Engineer: The target is a bacterial protein containing a polymerase beta nucleotidyltransferase domain, and the binder is an 84-residue helical minibinder.

Target sequence: MNQFGISDKSFQLLLDTFIHYTQVEEVILFGSRAKGNYKKGSDIDLAIKGKECSASLALTLQSYINEELPIPYTVDVIDYNSLNHKELKEHIDRVGIKFYKR

Starting binder: MSPKDRKNLKLLKVFRKLLERFLRQVGALKGDFSQAEQDLRDLRAVANRAIEGVEQLTDEEFQQIMNAFAALTFTIEYILIENG

Predicted structure:
Amino acid sequence: MNQFGISDKSFQLLLDTFIHYTQVEEVILFGSRAKGNYKKGSDIDLAIKGKECSASLALTLQSYINEELPIPYTVDVIDYNSLNHKELKEHIDRVGIKFYKR
Amino acid sequence: MSPKDRKNLKLLKVFRKLLERFLRQVGALKGDFSQAEQDLRDLRAVANRAIEGVEQLTDEEFQQIMNAFAALTFTIEYILIENG
Repeated sequence: MNQFGISDKSFQLLLDTFIHYTQVEEVILFGSRAKGNYKKGSDIDLAIKGKECSASLALTLQSYINEELPIPYTVDVIDYNSLNHKELKEHIDRVGIKFYKR
Repeated sequence: MSPKDRKNLKLLKVFRKLLERFLRQVGALKGDFSQAEQDLRDLRAVANRAIEGVEQLTDEEFQQIMNAFAALTFTIEYILIENG
């Protein structure tokens, strides 16, 4: 288990996914796993960053991860550039932890 | 069907699946989230109509639907973070 409560195998599968999608320059973990108050079944909440990222790409990544990867986690992926919700943006900016950097 | 329509259809179906998951997650929270649940159901209805008529969607209409999906997604993510 890494610092986020994610198994090493699952973590590597997620990193390999982001390596493959070169539009993704950085990924920020947020939510309960970043706050440190997650439960065993908590989602993995990820925000993607990059000039070429979009809401469509975030949705594509989320679908691929949840449907194709052999991981026992539900993963949410949002696009940081499209984010127009003040409180969510403040949460990510305050507690977000670097998950991946290209 | 055109390549554009196939791409839009795929995205709409992914969003519909996400809306169904959000309904389950919000429904499991303690407290009154009836407005969020109604907004999710309304947007699911929009998704269903858009899927049925994907070949008749203009680019502007499709973008408006995607913007609405994104806005509700951010609201629901925040609700789940604060109440999960």

What is the site like?

Analyst: The target offers a helical face around Leu59, an acidic patch of Asp43, Asp45 and Asp76, and a packing surface including Phe30, His85, Leu88 and His91. The binder meets these with its first and third helices. Every structure and outcome here is computed, with nothing measured experimentally.

Engineer: What happens with phenylalanine 15 to glutamate, in the binder's first helix?

Analyst: That candidate comes out far behind the start in the prediction. Phe15 rests against target Leu59, while the glutamate version has no reliable placement. A charge probably suits that hydrophobic spot poorly.

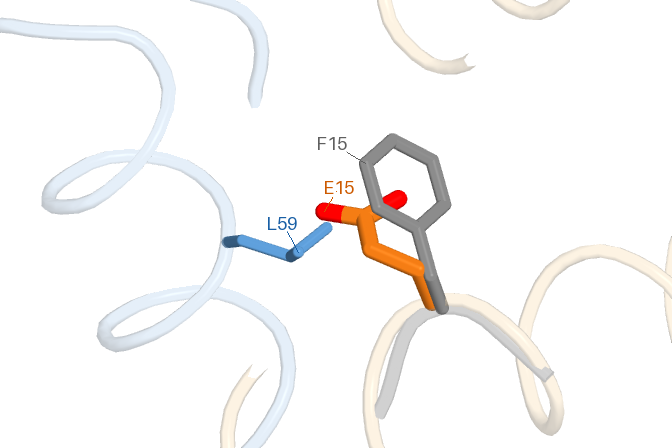
Phenylalanine 15 to glutamate, overlaid on the earlier pose, with the old side chain gray, the new one orange and target Leu59 blue. Here and below, any dashes link polar atoms that lie close in one sampled model; the text counts only contacts that most of the models share.

Engineer: And phenylalanine 74 to lysine, in the third helix?

Analyst: It also falls far behind. The ring lies against target Ile78, Ser82, Leu83, His85 and Leu88, and with lysine no convincing complex emerges. Burying a charge among those largely nonpolar neighbours is likely costly.

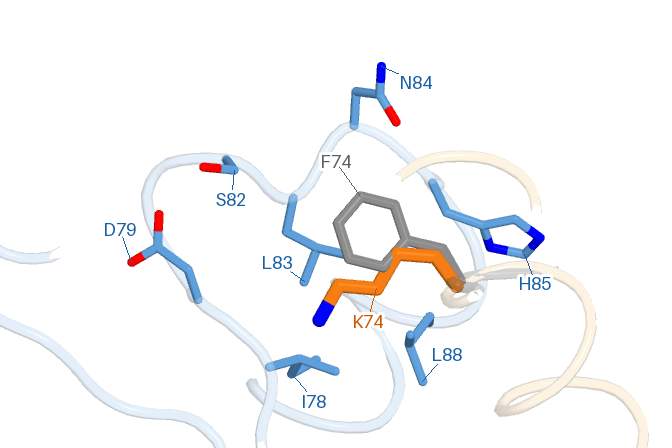
Phenylalanine 74 to lysine, overlaid on the earlier pose near target Ile78, Leu83, His85 and Leu88.

Engineer: What about arginine 21 to lysine, glutamine 25 to methionine and threonine 73 to serine?

Analyst: The prediction puts it far behind the start. On the first helix, Arg21 forms salt bridges with target Asp43 and Asp76, and Gln25 hydrogen bonds to Asp43. On the third, Thr73 only grazes target Ile78. The candidate cannot be placed confidently, perhaps because that polar network is disturbed, though no single substitution can be blamed.

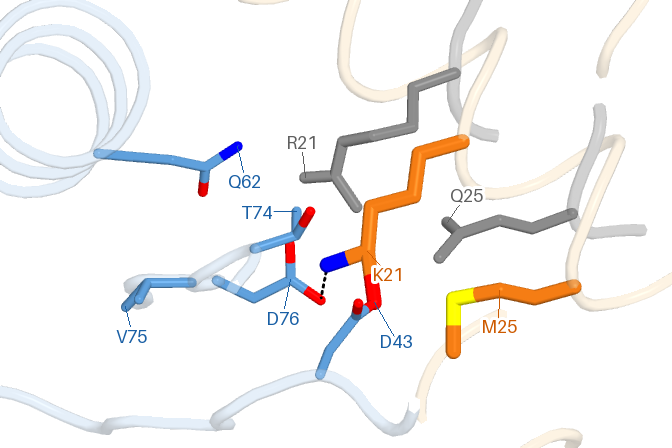
Arginine 21 to lysine and glutamine 25 to methionine, near target Asp43, Thr74 and Asp76.

Engineer: How does glutamate 77 to leucine fare, in the third helix?

Analyst: It comes out ahead in the prediction and becomes the running best. Glu77 holds a negative charge close to target Asp45 and Asp76. Leucine keeps the packing against Asp76, presumably without the repulsion.

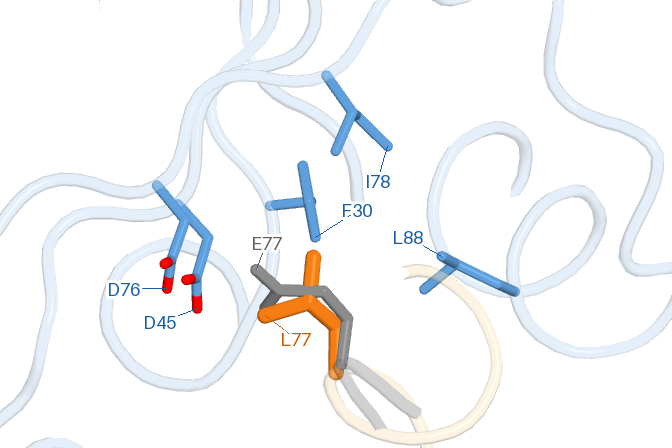
Glutamate 77 to leucine, near target Phe30, Asp45 and Asp76.

Engineer: Suppose we add leucine 18 to threonine, arginine 44 to isoleucine and threonine 75 to alanine.

Analyst: That comes out about level and is not kept. On the first helix, Thr18 replaces glancing contacts with a hydrogen bond to target Gln62. Binder position 44, on the second helix, has no steady contact either way, and 75 still skims target His85. Binder Phe69 and Ile81 gain contacts with target Leu59 and Lys35 respectively, to no net advantage.

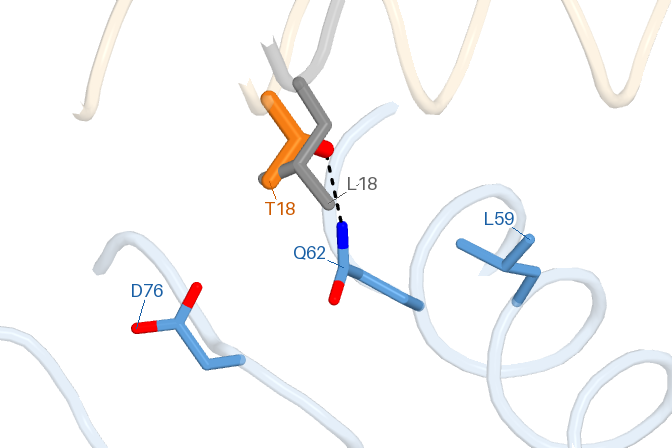
Leucine 18 to threonine, near target Leu59, Gln62 and Asp76.

Engineer: What does phenylalanine 74 to threonine do?

Analyst: It lands behind the running best. Threonine still meets target Leu83, His85 and Leu88, but no longer reaches Ile78 or Ser82. The lost packing may matter when nothing else compensates.

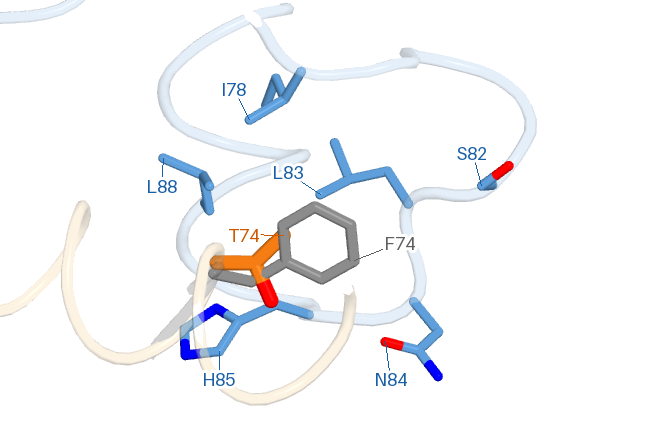
Phenylalanine 74 to threonine, near target Ile78, Ser82, Leu83, His85 and Leu88.

Engineer: How about valine 14 to histidine, arginine 21 to tyrosine and isoleucine 81 to threonine?

Analyst: This candidate is far behind in the prediction, with no dependable pose. In the running best, Val14 sits against target Leu59 and Ser63, Arg21 bridges the target aspartates, and Ile81, late in the third helix, nestles against target Phe30, Gly31 and His91. Disrupting any of these could be responsible.

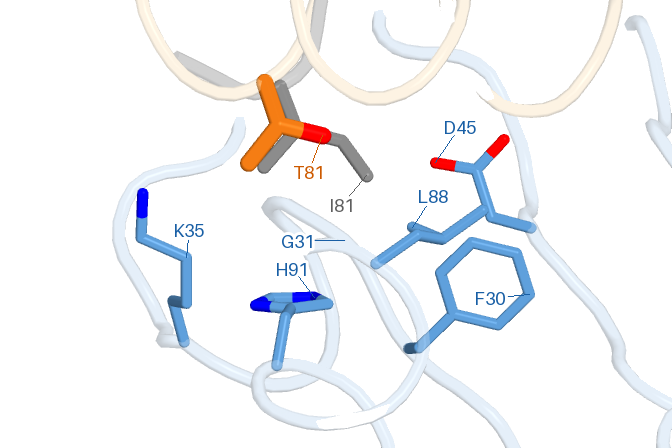
Isoleucine 81 to threonine, overlaid on the earlier pose near target Phe30, Gly31 and His91.

Engineer: And valine 14 to alanine, lysine 17 to tyrosine and threonine 73 to tyrosine?

Analyst: Together they come out behind. Ala14 keeps target Leu59 but loses Ser63, and Tyr17 gives up the first helix's salt bridge to target Glu67. Tyr73 packs against target Ile78 and hydrogen bonds to target Gln62 and the Val77 backbone, while binder Leu77 reaches target Phe30. Those gains apparently fall short of the losses.

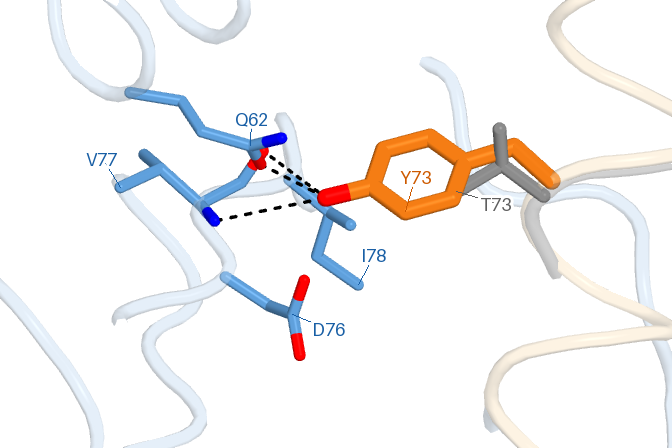
Threonine 73 to tyrosine, near target Gln62, Val77 and Ile78.

Engineer: Where do lysine 17 to tyrosine, arginine 21 to glutamate and glutamine 25 to histidine leave the design?

Analyst: Far behind the running best, and in a different pose. None of the new side chains holds a steady contact, so their links to target Glu67, Asp43 and Asp76 disappear. The acidic patch plausibly repels Glu21 as well.

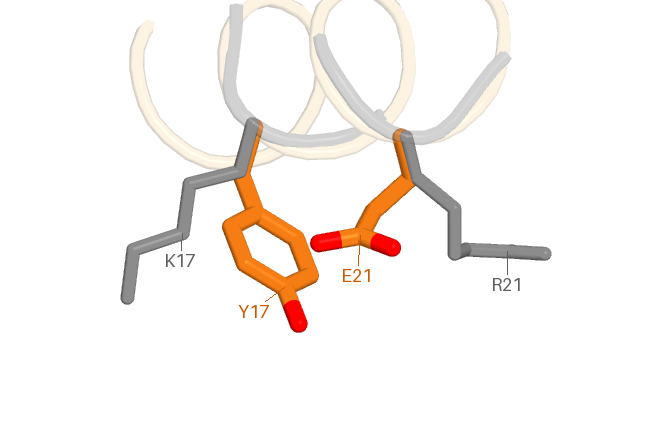
Arginine 21 to glutamate and lysine 17 to tyrosine, with the old binder overlaid on the new pose and no target residue near enough to draw.

Engineer: What about leucine 18 to threonine alone?

Analyst: The prediction is essentially unchanged, so Leu18 stays. Threonine again bonds to target Gln62, while binder Phe69 meets target Leu59 and binder Leu77 meets target Phe30. The hydrogen bond may only repay the cost of taking polar groups out of water.

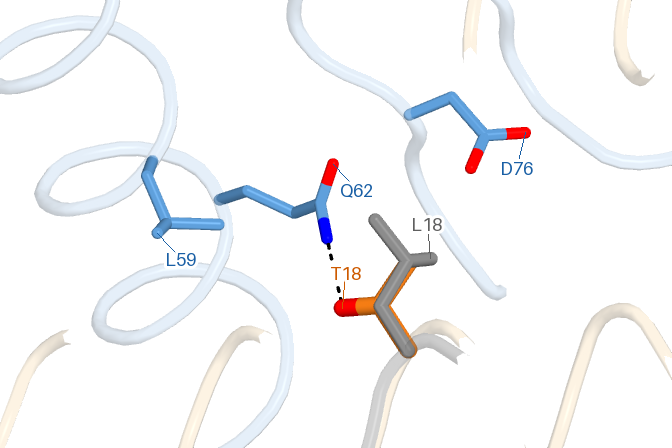
Leucine 18 to threonine, beside target Leu59, Gln62 and Asp76.

Engineer: And isoleucine 81 to serine?

Analyst: That single substitution comes out far behind. Serine has a backbone hydrogen bond to target Lys35, but the packing against target Phe30, Gly31 and His91 is gone. Nonpolar bulk appears important here.

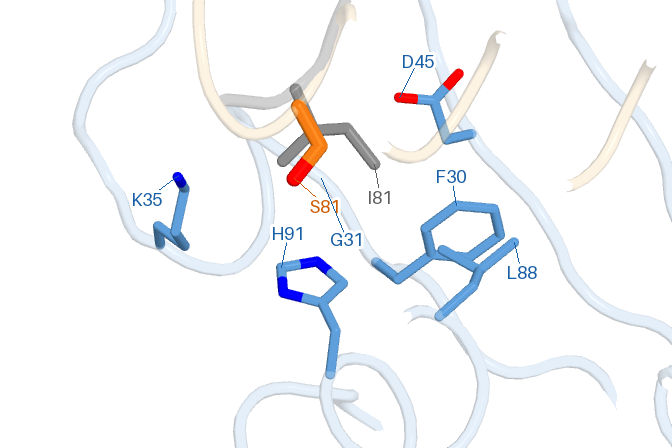
Isoleucine 81 to serine, near target Phe30, Gly31, Lys35 and His91.

Engineer: How do leucine 18 to threonine, methionine 66 to valine and phenylalanine 74 to alanine fare together?

Analyst: They come out ahead in the prediction, and all three join Leu77 in the running best. Thr18 bonds to target Gln62, and Val66, on the third helix, meets target Ala55 where methionine had no steady contact. Ala74 retains only target His85. Binder Lys10 gains a salt bridge to target Glu68, and binder Phe22 and Phe69 settle against target Asp76 and Leu59 respectively, although Val14 leaves Leu59. Gains across the interface may outweigh the lost ring, but no substitution can take the credit alone.

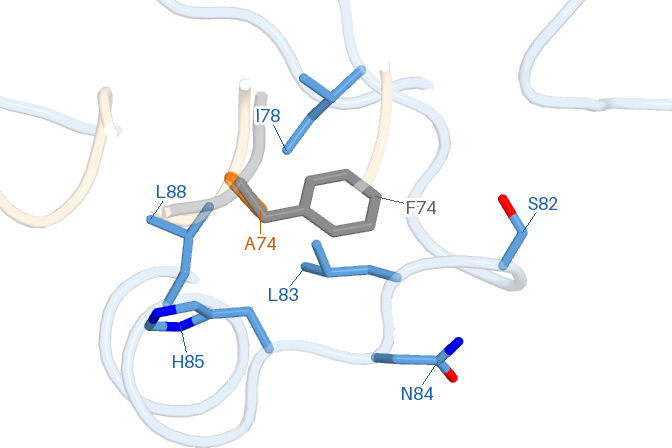
Phenylalanine 74 to alanine, near target Ile78, Leu83, His85 and Leu88.

Engineer: From there, what about threonine 18 to leucine, valine 66 to leucine and phenylalanine 69 to valine?

Analyst: It is roughly a tie, and the running best stands. Leu18 drops the bond to target Gln62, Leu66 touches target Ser56 as well as Ala55, and Val69 still reaches target Leu59. Binder Lys10, Leu11 and Phe22 lose their contacts, which suggests these are dispensable here.

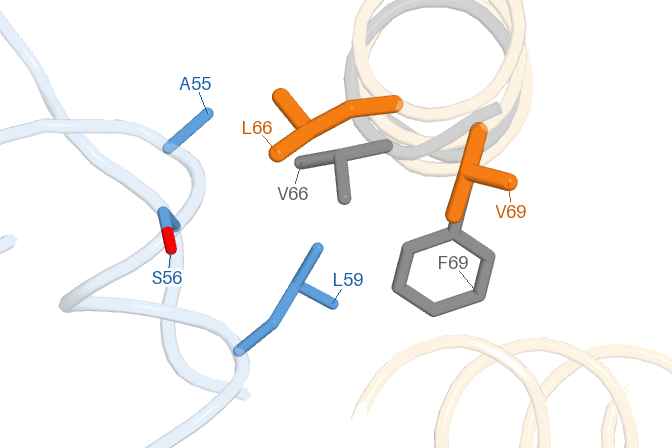
Valine 66 to leucine and phenylalanine 69 to valine, near target Ala55, Ser56 and Leu59.

Engineer: And arginine 21 to methionine, leucine 77 to methionine and tyrosine 78 to lysine?

Analyst: That candidate falls far behind. Met21 cannot form salt bridges with the target aspartates, Lys78 on the third helix keeps target His85 and Glu87 but loses Leu88, and binder Phe22 leaves target Asp76. Met77 retains leucine's contacts and adds target Asp45. The missing salt bridges are a likely contributor.

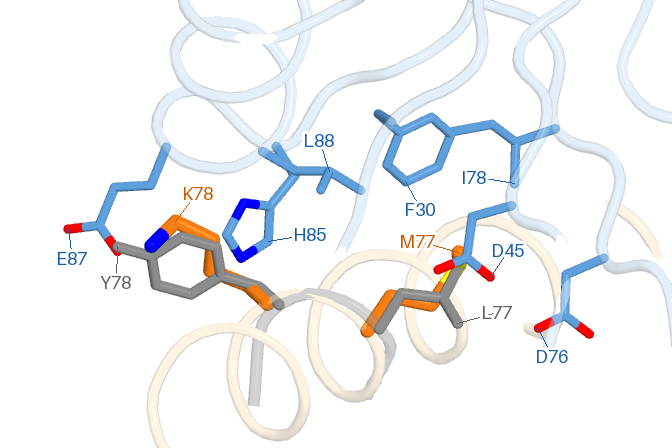
Leucine 77 to methionine and tyrosine 78 to lysine, near target Phe30, Asp76, His85 and Leu88.

Engineer: What comes of serine 34 to arginine, glutamate 52 to arginine and threonine 75 to glutamate?

Analyst: They come out about even, and none is carried forward. Binder positions 34 and 52, on the second helix, make no lasting target contact before or after. Glu75 turns a faint touch on target His85 into packing and a hydrogen bond, without evident benefit.

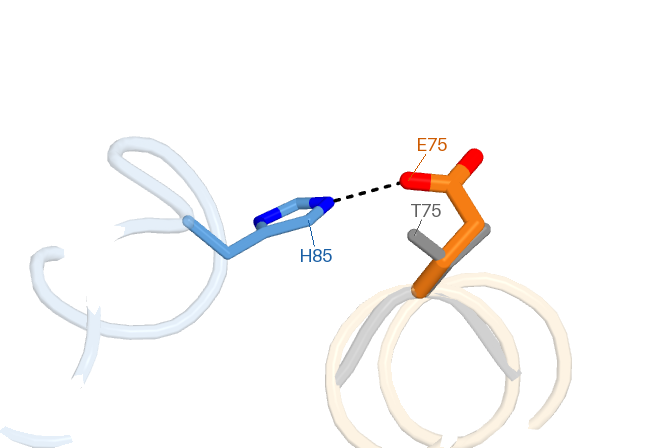
Threonine 75 to glutamate, beside target His85.

Engineer: How about lysine 17 to tyrosine, arginine 21 to leucine and isoleucine 81 to methionine?

Analyst: The prediction leaves it far behind. The salt bridges to target Glu67, Asp43 and Asp76 vanish, as does binder Phe22's packing. Met81 still covers target Phe30, Gly31 and His91, adding Leu88 but losing the bond to Lys35. The lost positive charges seem the likelier cause.

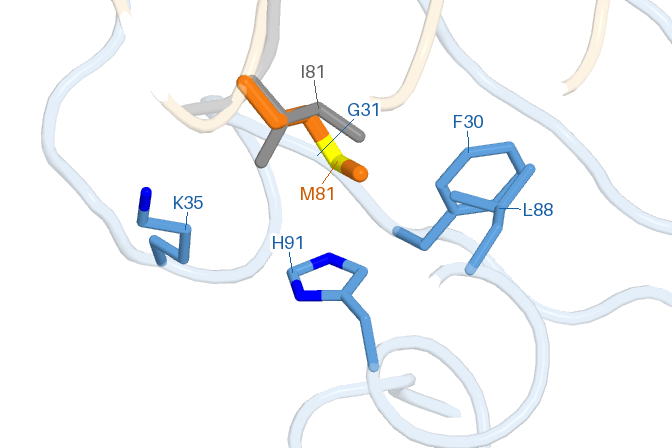
Isoleucine 81 to methionine, near target Phe30, Gly31, Leu88 and His91.

Engineer: And tyrosine 78 to phenylalanine?

Analyst: It comes out about level, so Tyr78 stays. Either ring lies against target His85, Glu87 and Leu88, suggesting that the hydroxyl adds little.

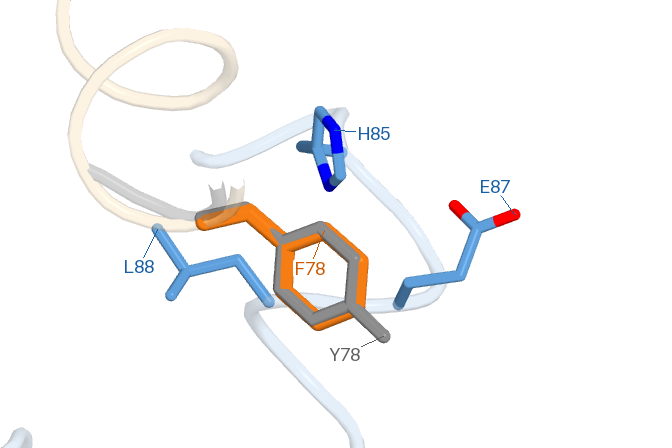
Tyrosine 78 to phenylalanine, near target His85, Glu87 and Leu88.

Engineer: Which design is best overall?

Analyst: The one carrying leucine 18 to threonine, methionine 66 to valine, phenylalanine 74 to alanine and glutamate 77 to leucine. It comes out far ahead of the start, with a confidently predicted interface.

Its sequence: MSPKDRKNLKLLKVFRKTLERFLRQVGALKGDFSQAEQDLRDLRAVANRAIEGVEQLTDEEFQQIVNAFAALTATILYILIENG

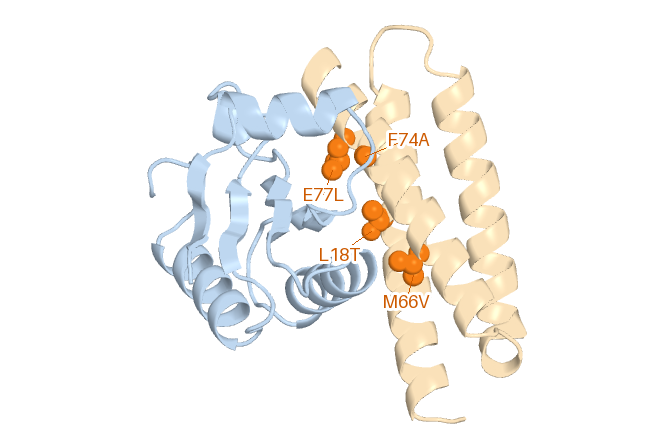
The whole final complex, with the target pale blue, the binder pale orange and side chains that differ from the start as orange spheres.

Engineer: So what does this target want from a binder?

Analyst: On the binder's first helix, the predictions favor hydrophobic Phe15, Arg21 and Gln25 facing the target's acidic patch, and Lys17 facing target Glu67. Every candidate replacing Arg21 falls far behind, even with lysine, though always alongside other substitutions.

On the third helix, they favor an uncharged residue such as leucine at 77, an aromatic ring at 78 and nonpolar bulk at 81. Alanine at 74 is favored in combination with Thr18 and Val66, whereas threonine there alone falls behind. Extra hydrogen bonds at 18 or 75 bring no clear gain.

For predicted binding, avoid glutamate at 15, lysine at 74, a small polar residue at 81, and negative charge facing the target's aspartates.